Refining a nanobody against 8-oxo-dGTP diphosphatase

A glutamate on a short helix, next to a pair of phenylalanines, marks the site where this nanobody meets its target, an 8-oxo-dGTP diphosphatase from Eubacteriales. All structures and binding outcomes here are computed, and none has been checked by experiment.

Target sequence: MKHYYVTAAILINNGEILCMQRGPSKYEYVAYKYEFPGGKVEESESLEGCLQRELKEEMGIVVEIMPEQFFMTVEHSYPDFAITMHTYICPVNTREFIMHEHKDFKWLPKEKISVLDWADADKPIVESLLKSEVV

Starting nanobody: EVQLVESGGGVVQPGGSLRLSCVASRISIRRNIMAWYRQTPGNQRDWLATILGEDHENYADSVKGRFTVSRDNAKNTVYLQMNSLRPEDTALYYCRDAINKYWGQGTLVTVSS

Predicted structure:
């Protein structure tokens, strides 16, 4: 089974969390689901460096990601592949970005994020955010 | 002006313990991302531990199981309990407010026989 190592950002602005909707996929279990933005870690790339690169590529935003921002790691097995996802809390001072990859987005307070149809790998992050005081 | 004031550093033998304190003024540690870093001469600051909420703490592998971060909201203070200290833990220890991007002045820990 193929195993992907990914990073993802929990972007926060004015007490709300950015939730992004995936577009079509050959894997129906992730098609059109909500997720936290990020991407696959490349060889010799740090987790923080990867996330910085992915946010610039996918959203056109430049943010500094520091180790202190690490939130949690999720391990999940989908039918066709497995994923290890490392997540970071990313406070931002603007909601401006360019949507290169995703179909839609919502900024929501943490009390409302669970109403969205999240990809299965992202659900533990949602659950932990609901219990967190960081937002 | 925001201040983070570390204290509790000192000289301790290998295997010993120290408890560091970081008292914050003009900002609240509640609902903040507070962290500890350390630095040896000529090197970048190394992240050690983060406290993100009442029960969410993360640790660097080098200190996991030996160091514990905690806070007291009433005293606006963050703590770092350091156990089983080793000579390589010798460093200047800094408190960090990650949201407002402030550093403390540091408190020196020396682990030597």

Numbering is sequential along each chain and follows no antibody scheme. In the starting model, the binder's Tyr37, Trp47, Thr50, Arg96 and Ala98 surround that glutamate, target Glu68. The binder's CDR2 runs along target Phe70 and Phe71, while Ile33 in CDR1 rests on target Ile89 and Val134. Each round makes substitutions in the template, the best binder so far, and is judged against it.

Round 1. What Arg96 to Gly produces is far weaker predicted binding. In the template, this CDR3 arginine forms a salt bridge with target Glu68; with glycine, the nanobody cannot be placed reliably on the target. The likely cause is that the enclosed carboxylate loses its balancing charge. The template stays.

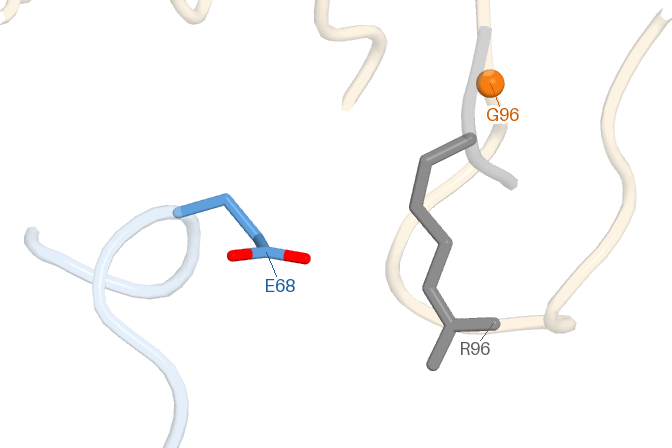
Arg96 to Gly is shown beside target Glu68, with the old side chain gray, the new one orange and the target blue. These views use one predicted model apiece and draw its polar contacts as dashes; the description keeps to bonds found in a majority of the models.

Round 2. Thr50 to Asp, Leu52 to Arg and Ala98 to Leu are together expected to weaken binding greatly. Thr50 and Ala98 ordinarily flank target Glu68, the threonine hydrogen bonding to its backbone, while Leu52 lies against target Phe71. The variant has no dependable bound arrangement. Charge repulsion or crowding near the glutamate is plausible, but no single substitution can be blamed, and all are dropped.

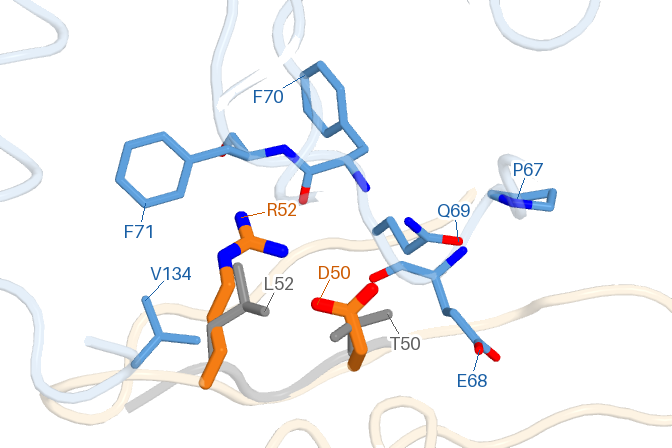
Leu52 to Arg and Thr50 to Asp are laid onto the template's pose near target Glu68, Phe70, Phe71 and Val134.

Round 3. The Ala98 to Tyr variant's modelled grip on the target is much looser than before. The methyl group of this CDR3 alanine sits against target Glu68, and tyrosine leaves no trustworthy complex to inspect. An aromatic ring probably needs more room than the pocket offers. Alanine stays.

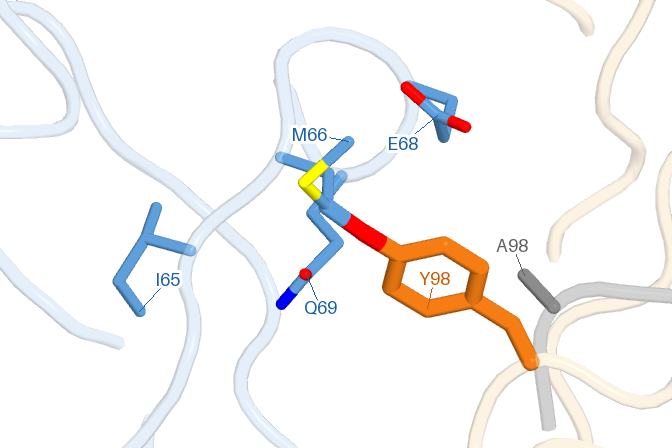
Ala98 to Tyr is shown with target Ile65, Met66, Glu68 and Gln69.

Round 4. Glu57 to Lys produces tighter predicted binding. Neither side chain at this CDR2 position keeps a steady contact with the target. Nearby, binder Glu54 no longer sits close to the like charge of target Glu133, although binder Leu52 loses its contact with target Phe71. Direct contacts do not explain the gain, but a more positive binder may suit this acidic site. The variant becomes the template.

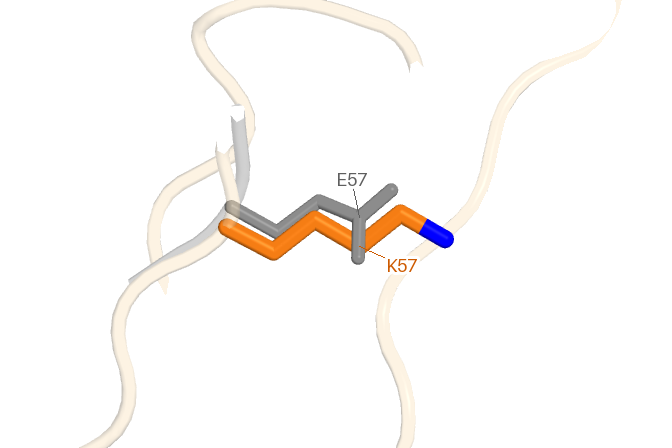
Glu57 to Lys is shown with no target residue near enough to draw.

Round 5. Ala35 to Val, Glu54 to Leu and His56 to Tyr are together expected to weaken binding sharply. In the template, Ala35 of CDR1 touches target Glu68, Glu54 grazes target Glu133, and His56 leans on target Phe71 and hydrogen bonds to its backbone. The variant finds no convincing placement. Valine may crowd the glutamate pocket, or tyrosine may fit poorly, but the effects cannot be separated. None is kept.

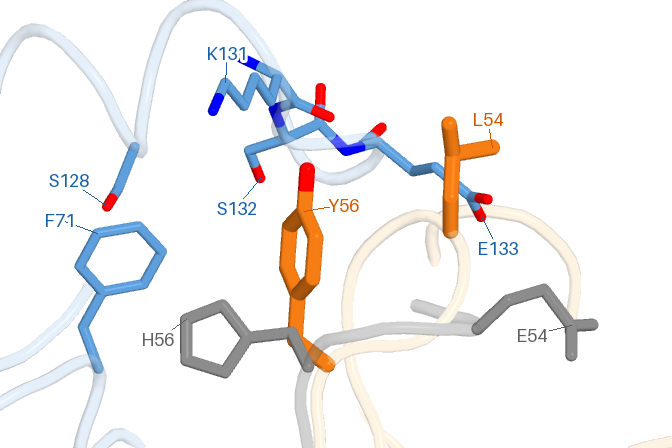
His56 to Tyr and Glu54 to Leu are laid onto the template's pose near target Phe71, Ser132 and Glu133.

Round 6. The His56 to Gln variant's predicted grip is about as tight as before. This CDR2 position gives up its hydrogen bond and packing with target Phe71 and makes both kinds of contact with target Ser132. One polar attachment seems to replace another of similar worth. The template keeps histidine.

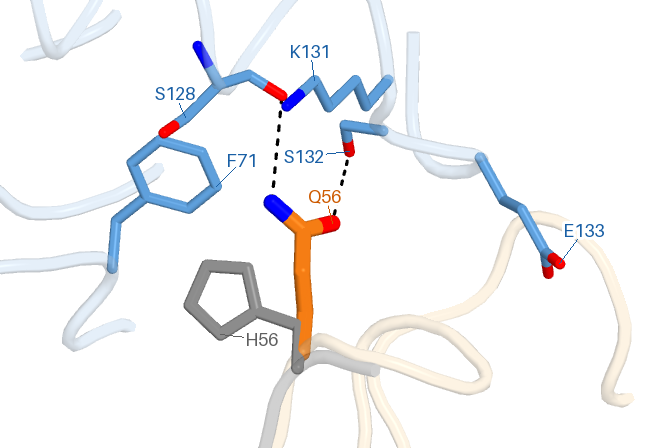
His56 to Gln is shown with target Phe71, Ser128, Lys131, Ser132 and Glu133.

Round 7. What Asn58 to Ile produces is much weaker computed binding. The CDR2 asparagine hydrogen bonds to the backbone of target Phe70 and Phe71. Isoleucine still lies against Phe70, and binder Leu52 regains contact with Phe71, but a hydrocarbon side chain cannot supply those bonds. Even beside aromatic residues, exposed backbone appears to need a polar partner. Asparagine stays.

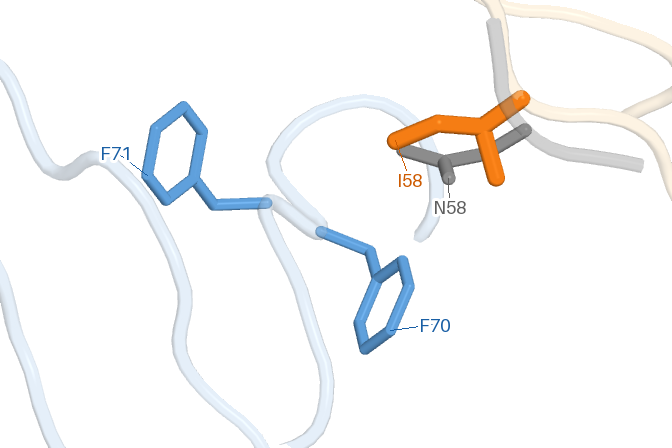
Asn58 to Ile is shown with target Phe70 and Phe71.

Round 8. Arg31 to Lys is expected to leave binding about as it is. The CDR1 arginine rests against target Glu133, whereas lysine only brushes target Glu133 and Val134. Keeping a positive charge near the acid may matter more than close packing here. The template is unchanged.

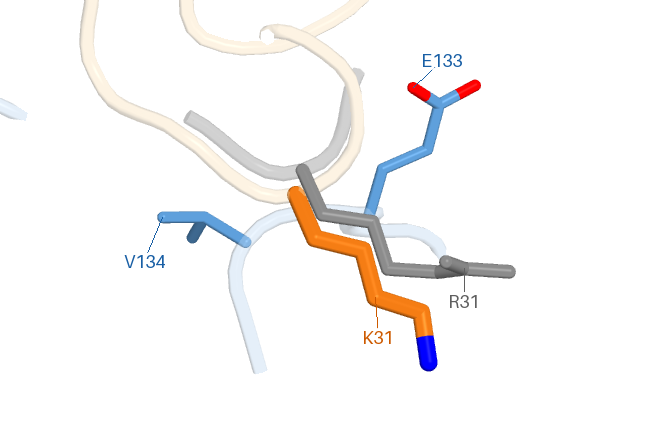
Arg31 to Lys is shown with target Glu133 and Val134.

Round 9. The Leu52 to Trp variant's modelled grip is far looser than before. Leucine at this CDR2 position contacts target Val134, and tryptophan reaches target Ile89 as well. However, binder Ile33 loses its own contact with Ile89, and the binder's framework Arg71 loses a salt bridge with target Glu133. The bulky indole seems to gain its place at its neighbours' expense, and leucine stays.

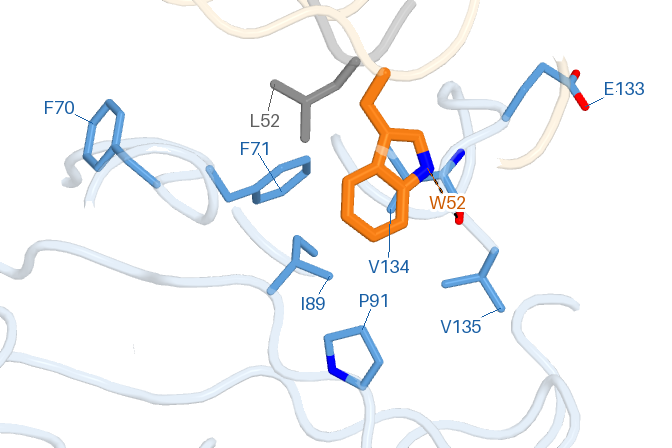
Leu52 to Trp is shown among target residues including Phe71, Ile89, Glu133 and Val134.

Round 10. Ala98 to Arg produces much weaker predicted binding. Alanine fits against target Glu68, while the arginine variant yields no reliable complex. An opposite charge looks attractive here, but binder Arg96 already supplies one. Taken with the tyrosine result, this suggests that space limits position 98. The substitution is dropped.

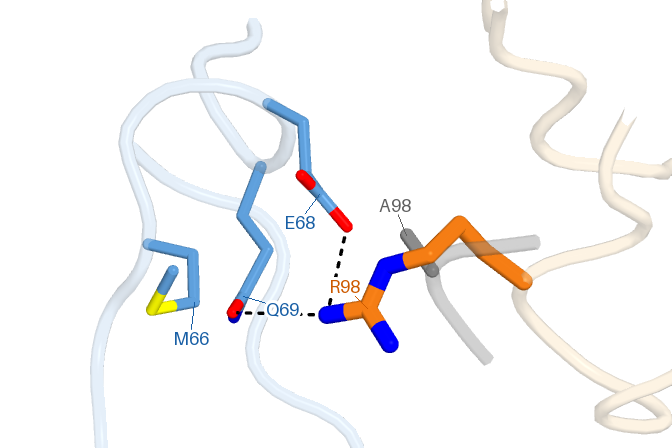
Ala98 to Arg is shown with target Met66, Glu68 and Gln69.

Round 11. Arg31 to Lys, Asn32 to Ser and Glu54 to Pro are together expected to leave binding roughly as it is. Position 31 eases away from target Glu133, retaining only a faint contact. Position 32 skims target Val134 and position 54 skims target Glu133, both before and after. Such marginal contacts fit a neutral result, though opposing effects could also cancel. The template stays.

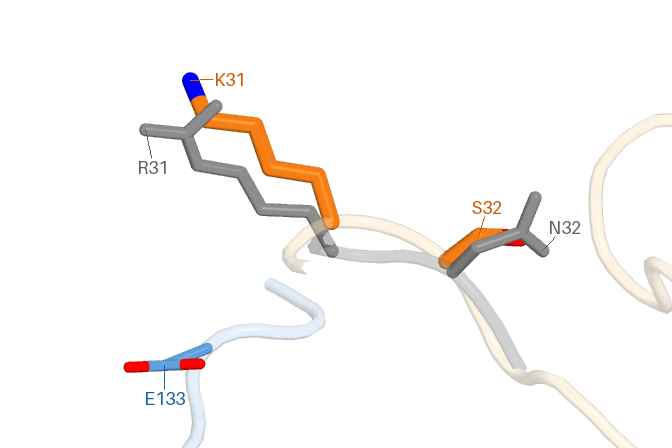
Arg31 to Lys and Asn32 to Ser are shown with target Glu133.

Round 12. With Glu54 to Pro alone, the predicted grip is tighter than before. Either residue makes only glancing contact with target Glu133, but binder Arg31 now gains a backbone hydrogen bond to that glutamate. Proline removes a negative charge and may steady the CDR2 turn, a benefit that the accompanying substitutions perhaps masked in round 11. Pro54 joins Lys57 in the template.

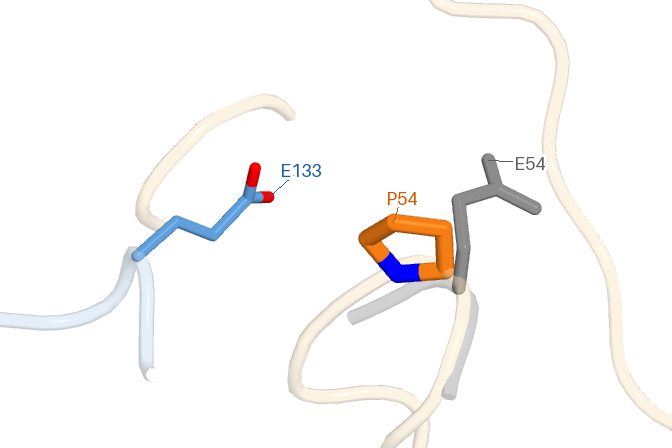
Glu54 to Pro is shown with target Glu133.

Round 13. What Arg31 to Lys, His56 to Gln and Ala98 to Gly produce together is tighter computed binding. Lys31 preserves the backbone hydrogen bond and packing with target Glu133. Gln56 leaves target Phe71 to hydrogen bond with target Ser132, Gly98 scarcely reaches target Glu68, and binder Leu52 picks up Phe71 again. The lysine and glutamine were each neutral on an earlier template, and glycine has not been tested alone, so the credit belongs to the set. All three enter the template.

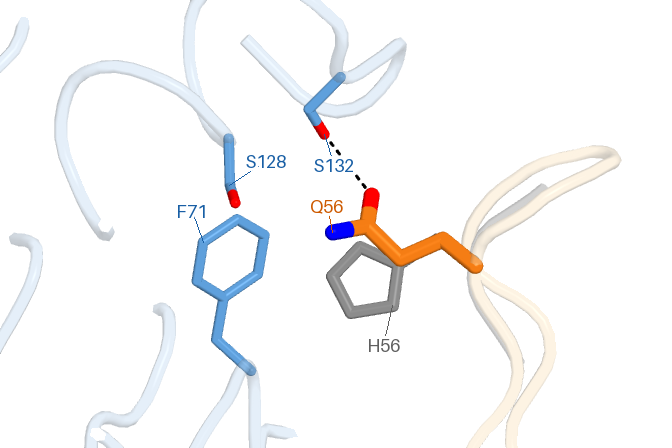
His56 to Gln is shown with target Phe71, Ser128 and Ser132.

Round 14. Thr50 to Ala, Gln56 to Arg and Arg96 to Ser are together expected to weaken binding severely. They replace the side chains that provide, respectively, a hydrogen bond to the backbone of target Glu68, a hydrogen bond to target Ser132 and the salt bridge to Glu68. No credible bound structure emerges. Losing Arg96 could suffice, as round 1 suggests, though the others may contribute. The template stays.

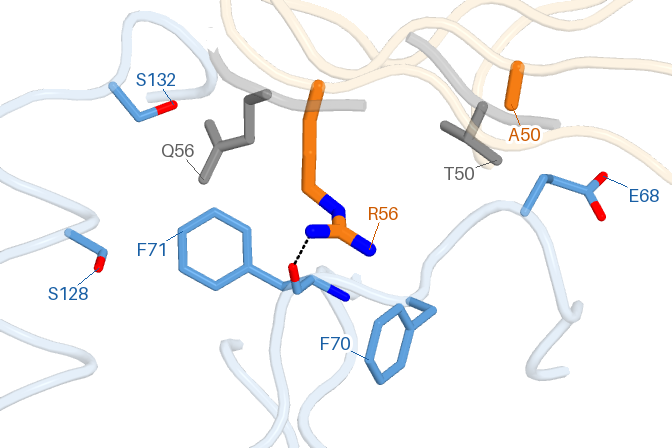
Gln56 to Arg and Thr50 to Ala are shown with target Glu68, Phe70, Phe71, Ser128 and Ser132.

Round 15. The Leu52 to Phe variant's modelled grip is neither clearly tighter nor looser than before. Phenylalanine keeps leucine's contacts with target Phe71, Ile89 and Val134 and adds target Phe70, while binder Ile33 gains contact with Val134. Meanwhile, binder Lys31 loses its backbone hydrogen bond and packing with target Glu133. The gains and losses appear to balance, and leucine stays.

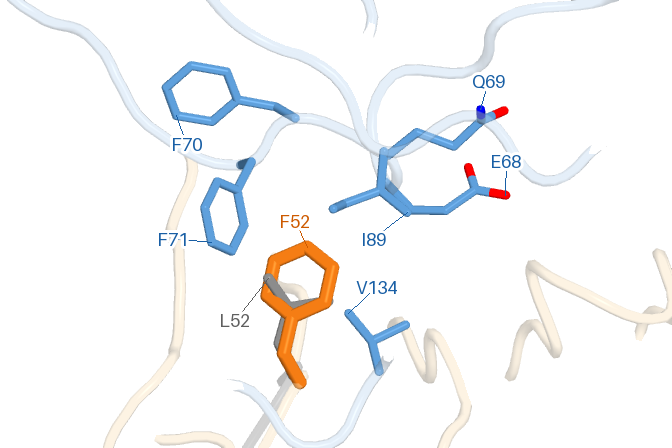
Leu52 to Phe is shown among target residues including Phe70, Phe71, Ile89 and Val134.

Round 16. Gly53 to Ile produces far weaker predicted binding. The CDR2 glycine hardly meets target Glu133, whereas isoleucine presses against it. Binder Lys31 loses its backbone hydrogen bond to that glutamate, and binder Gln56 switches its hydrogen bond from target Ser132 to the backbone of target Phe71. A branched, nonpolar side chain probably distorts the turn and makes a poor neighbour for a carboxylate. Glycine stays.

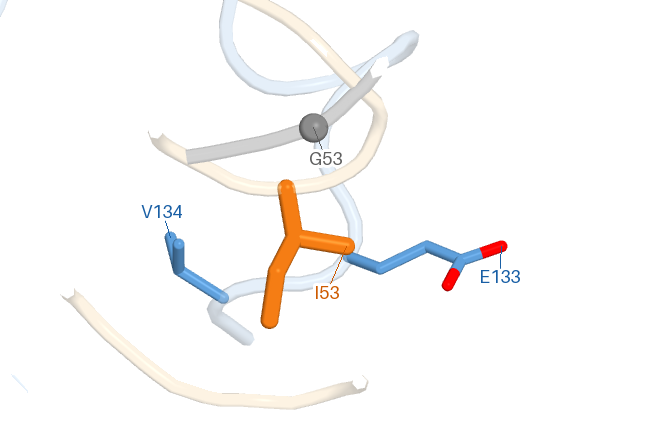
Gly53 to Ile is shown with target Glu133 and Val134.

Round 17. Leu52 to Asn is expected to weaken binding. Where leucine spans target Phe71, Ile89 and Val134, asparagine retains only Val134, and binder Lys31 loses its hold on target Glu133. Binder Pro54 settles against Glu133 and binder Lys101 forms a salt bridge with target Glu64, apparently without making up the loss. A polar amide seems ill suited to this hydrophobic patch. The template keeps leucine.

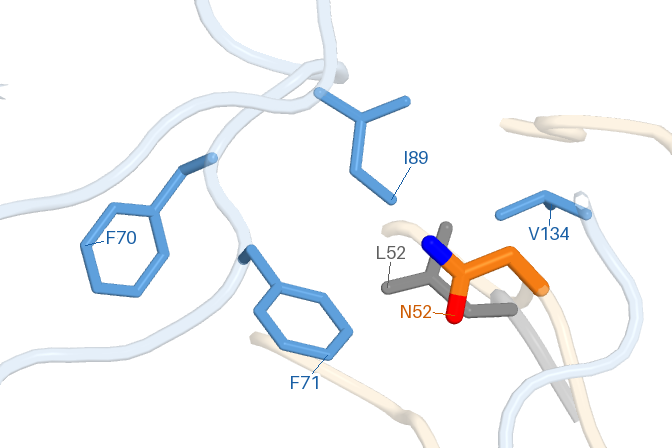
Leu52 to Asn is shown with target Phe70, Phe71, Ile89 and Val134.

The best design overall is the template from round 13, carrying Arg31 to Lys, Glu54 to Pro, His56 to Gln, Glu57 to Lys and Ala98 to Gly. Its interface is modelled with confidence, and it is predicted to bind far better than the starting nanobody.

Final sequence: EVQLVESGGGVVQPGGSLRLSCVASRISIRKNIMAWYRQTPGNQRDWLATILGPDQKNYADSVKGRFTVSRDNAKNTVYLQMNSLRPEDTALYYCRDGINKYWGQGTLVTVSS

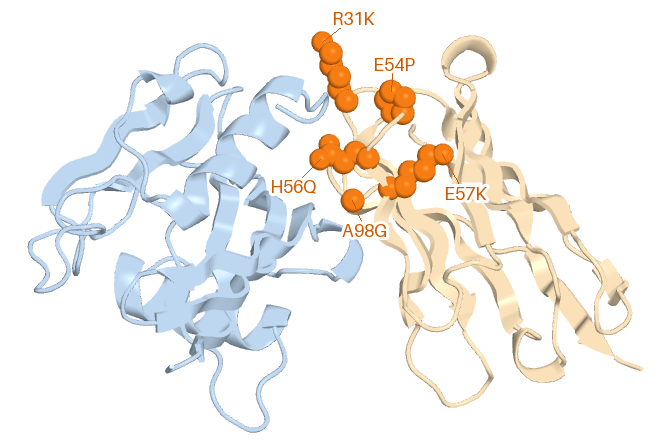
The whole final complex is shown with the target pale blue, the binder pale orange and the side chains that differ from the start as orange spheres.

The predictions favor, above all, a close-fitting pocket for target Glu68. The binder's Arg96 supplies the countercharge, Tyr37 and Thr50 provide hydrogen bonds, and Ile33, Ala35 and Trp47 line the walls, with a small alanine or glycine at position 98. Beside the pocket, they favor binder Asn58 as a polar partner for the backbone of target Phe70 and Phe71, and leucine or phenylalanine at binder position 52 to cover target Phe71, Ile89 and Val134.

Toward target Ser132 and Glu133, the favored binder keeps Gly53 and the Arg71 salt bridge, carries arginine or lysine at 31 and histidine or glutamine at 56, and trades its CDR2 glutamates for Pro54 and Lys57. The changes to avoid, according to the predictions, are removing Arg96, making position 58 nonpolar, putting bulk at 53 or 98, and giving position 52 a polar amide or a ring as large as tryptophan's.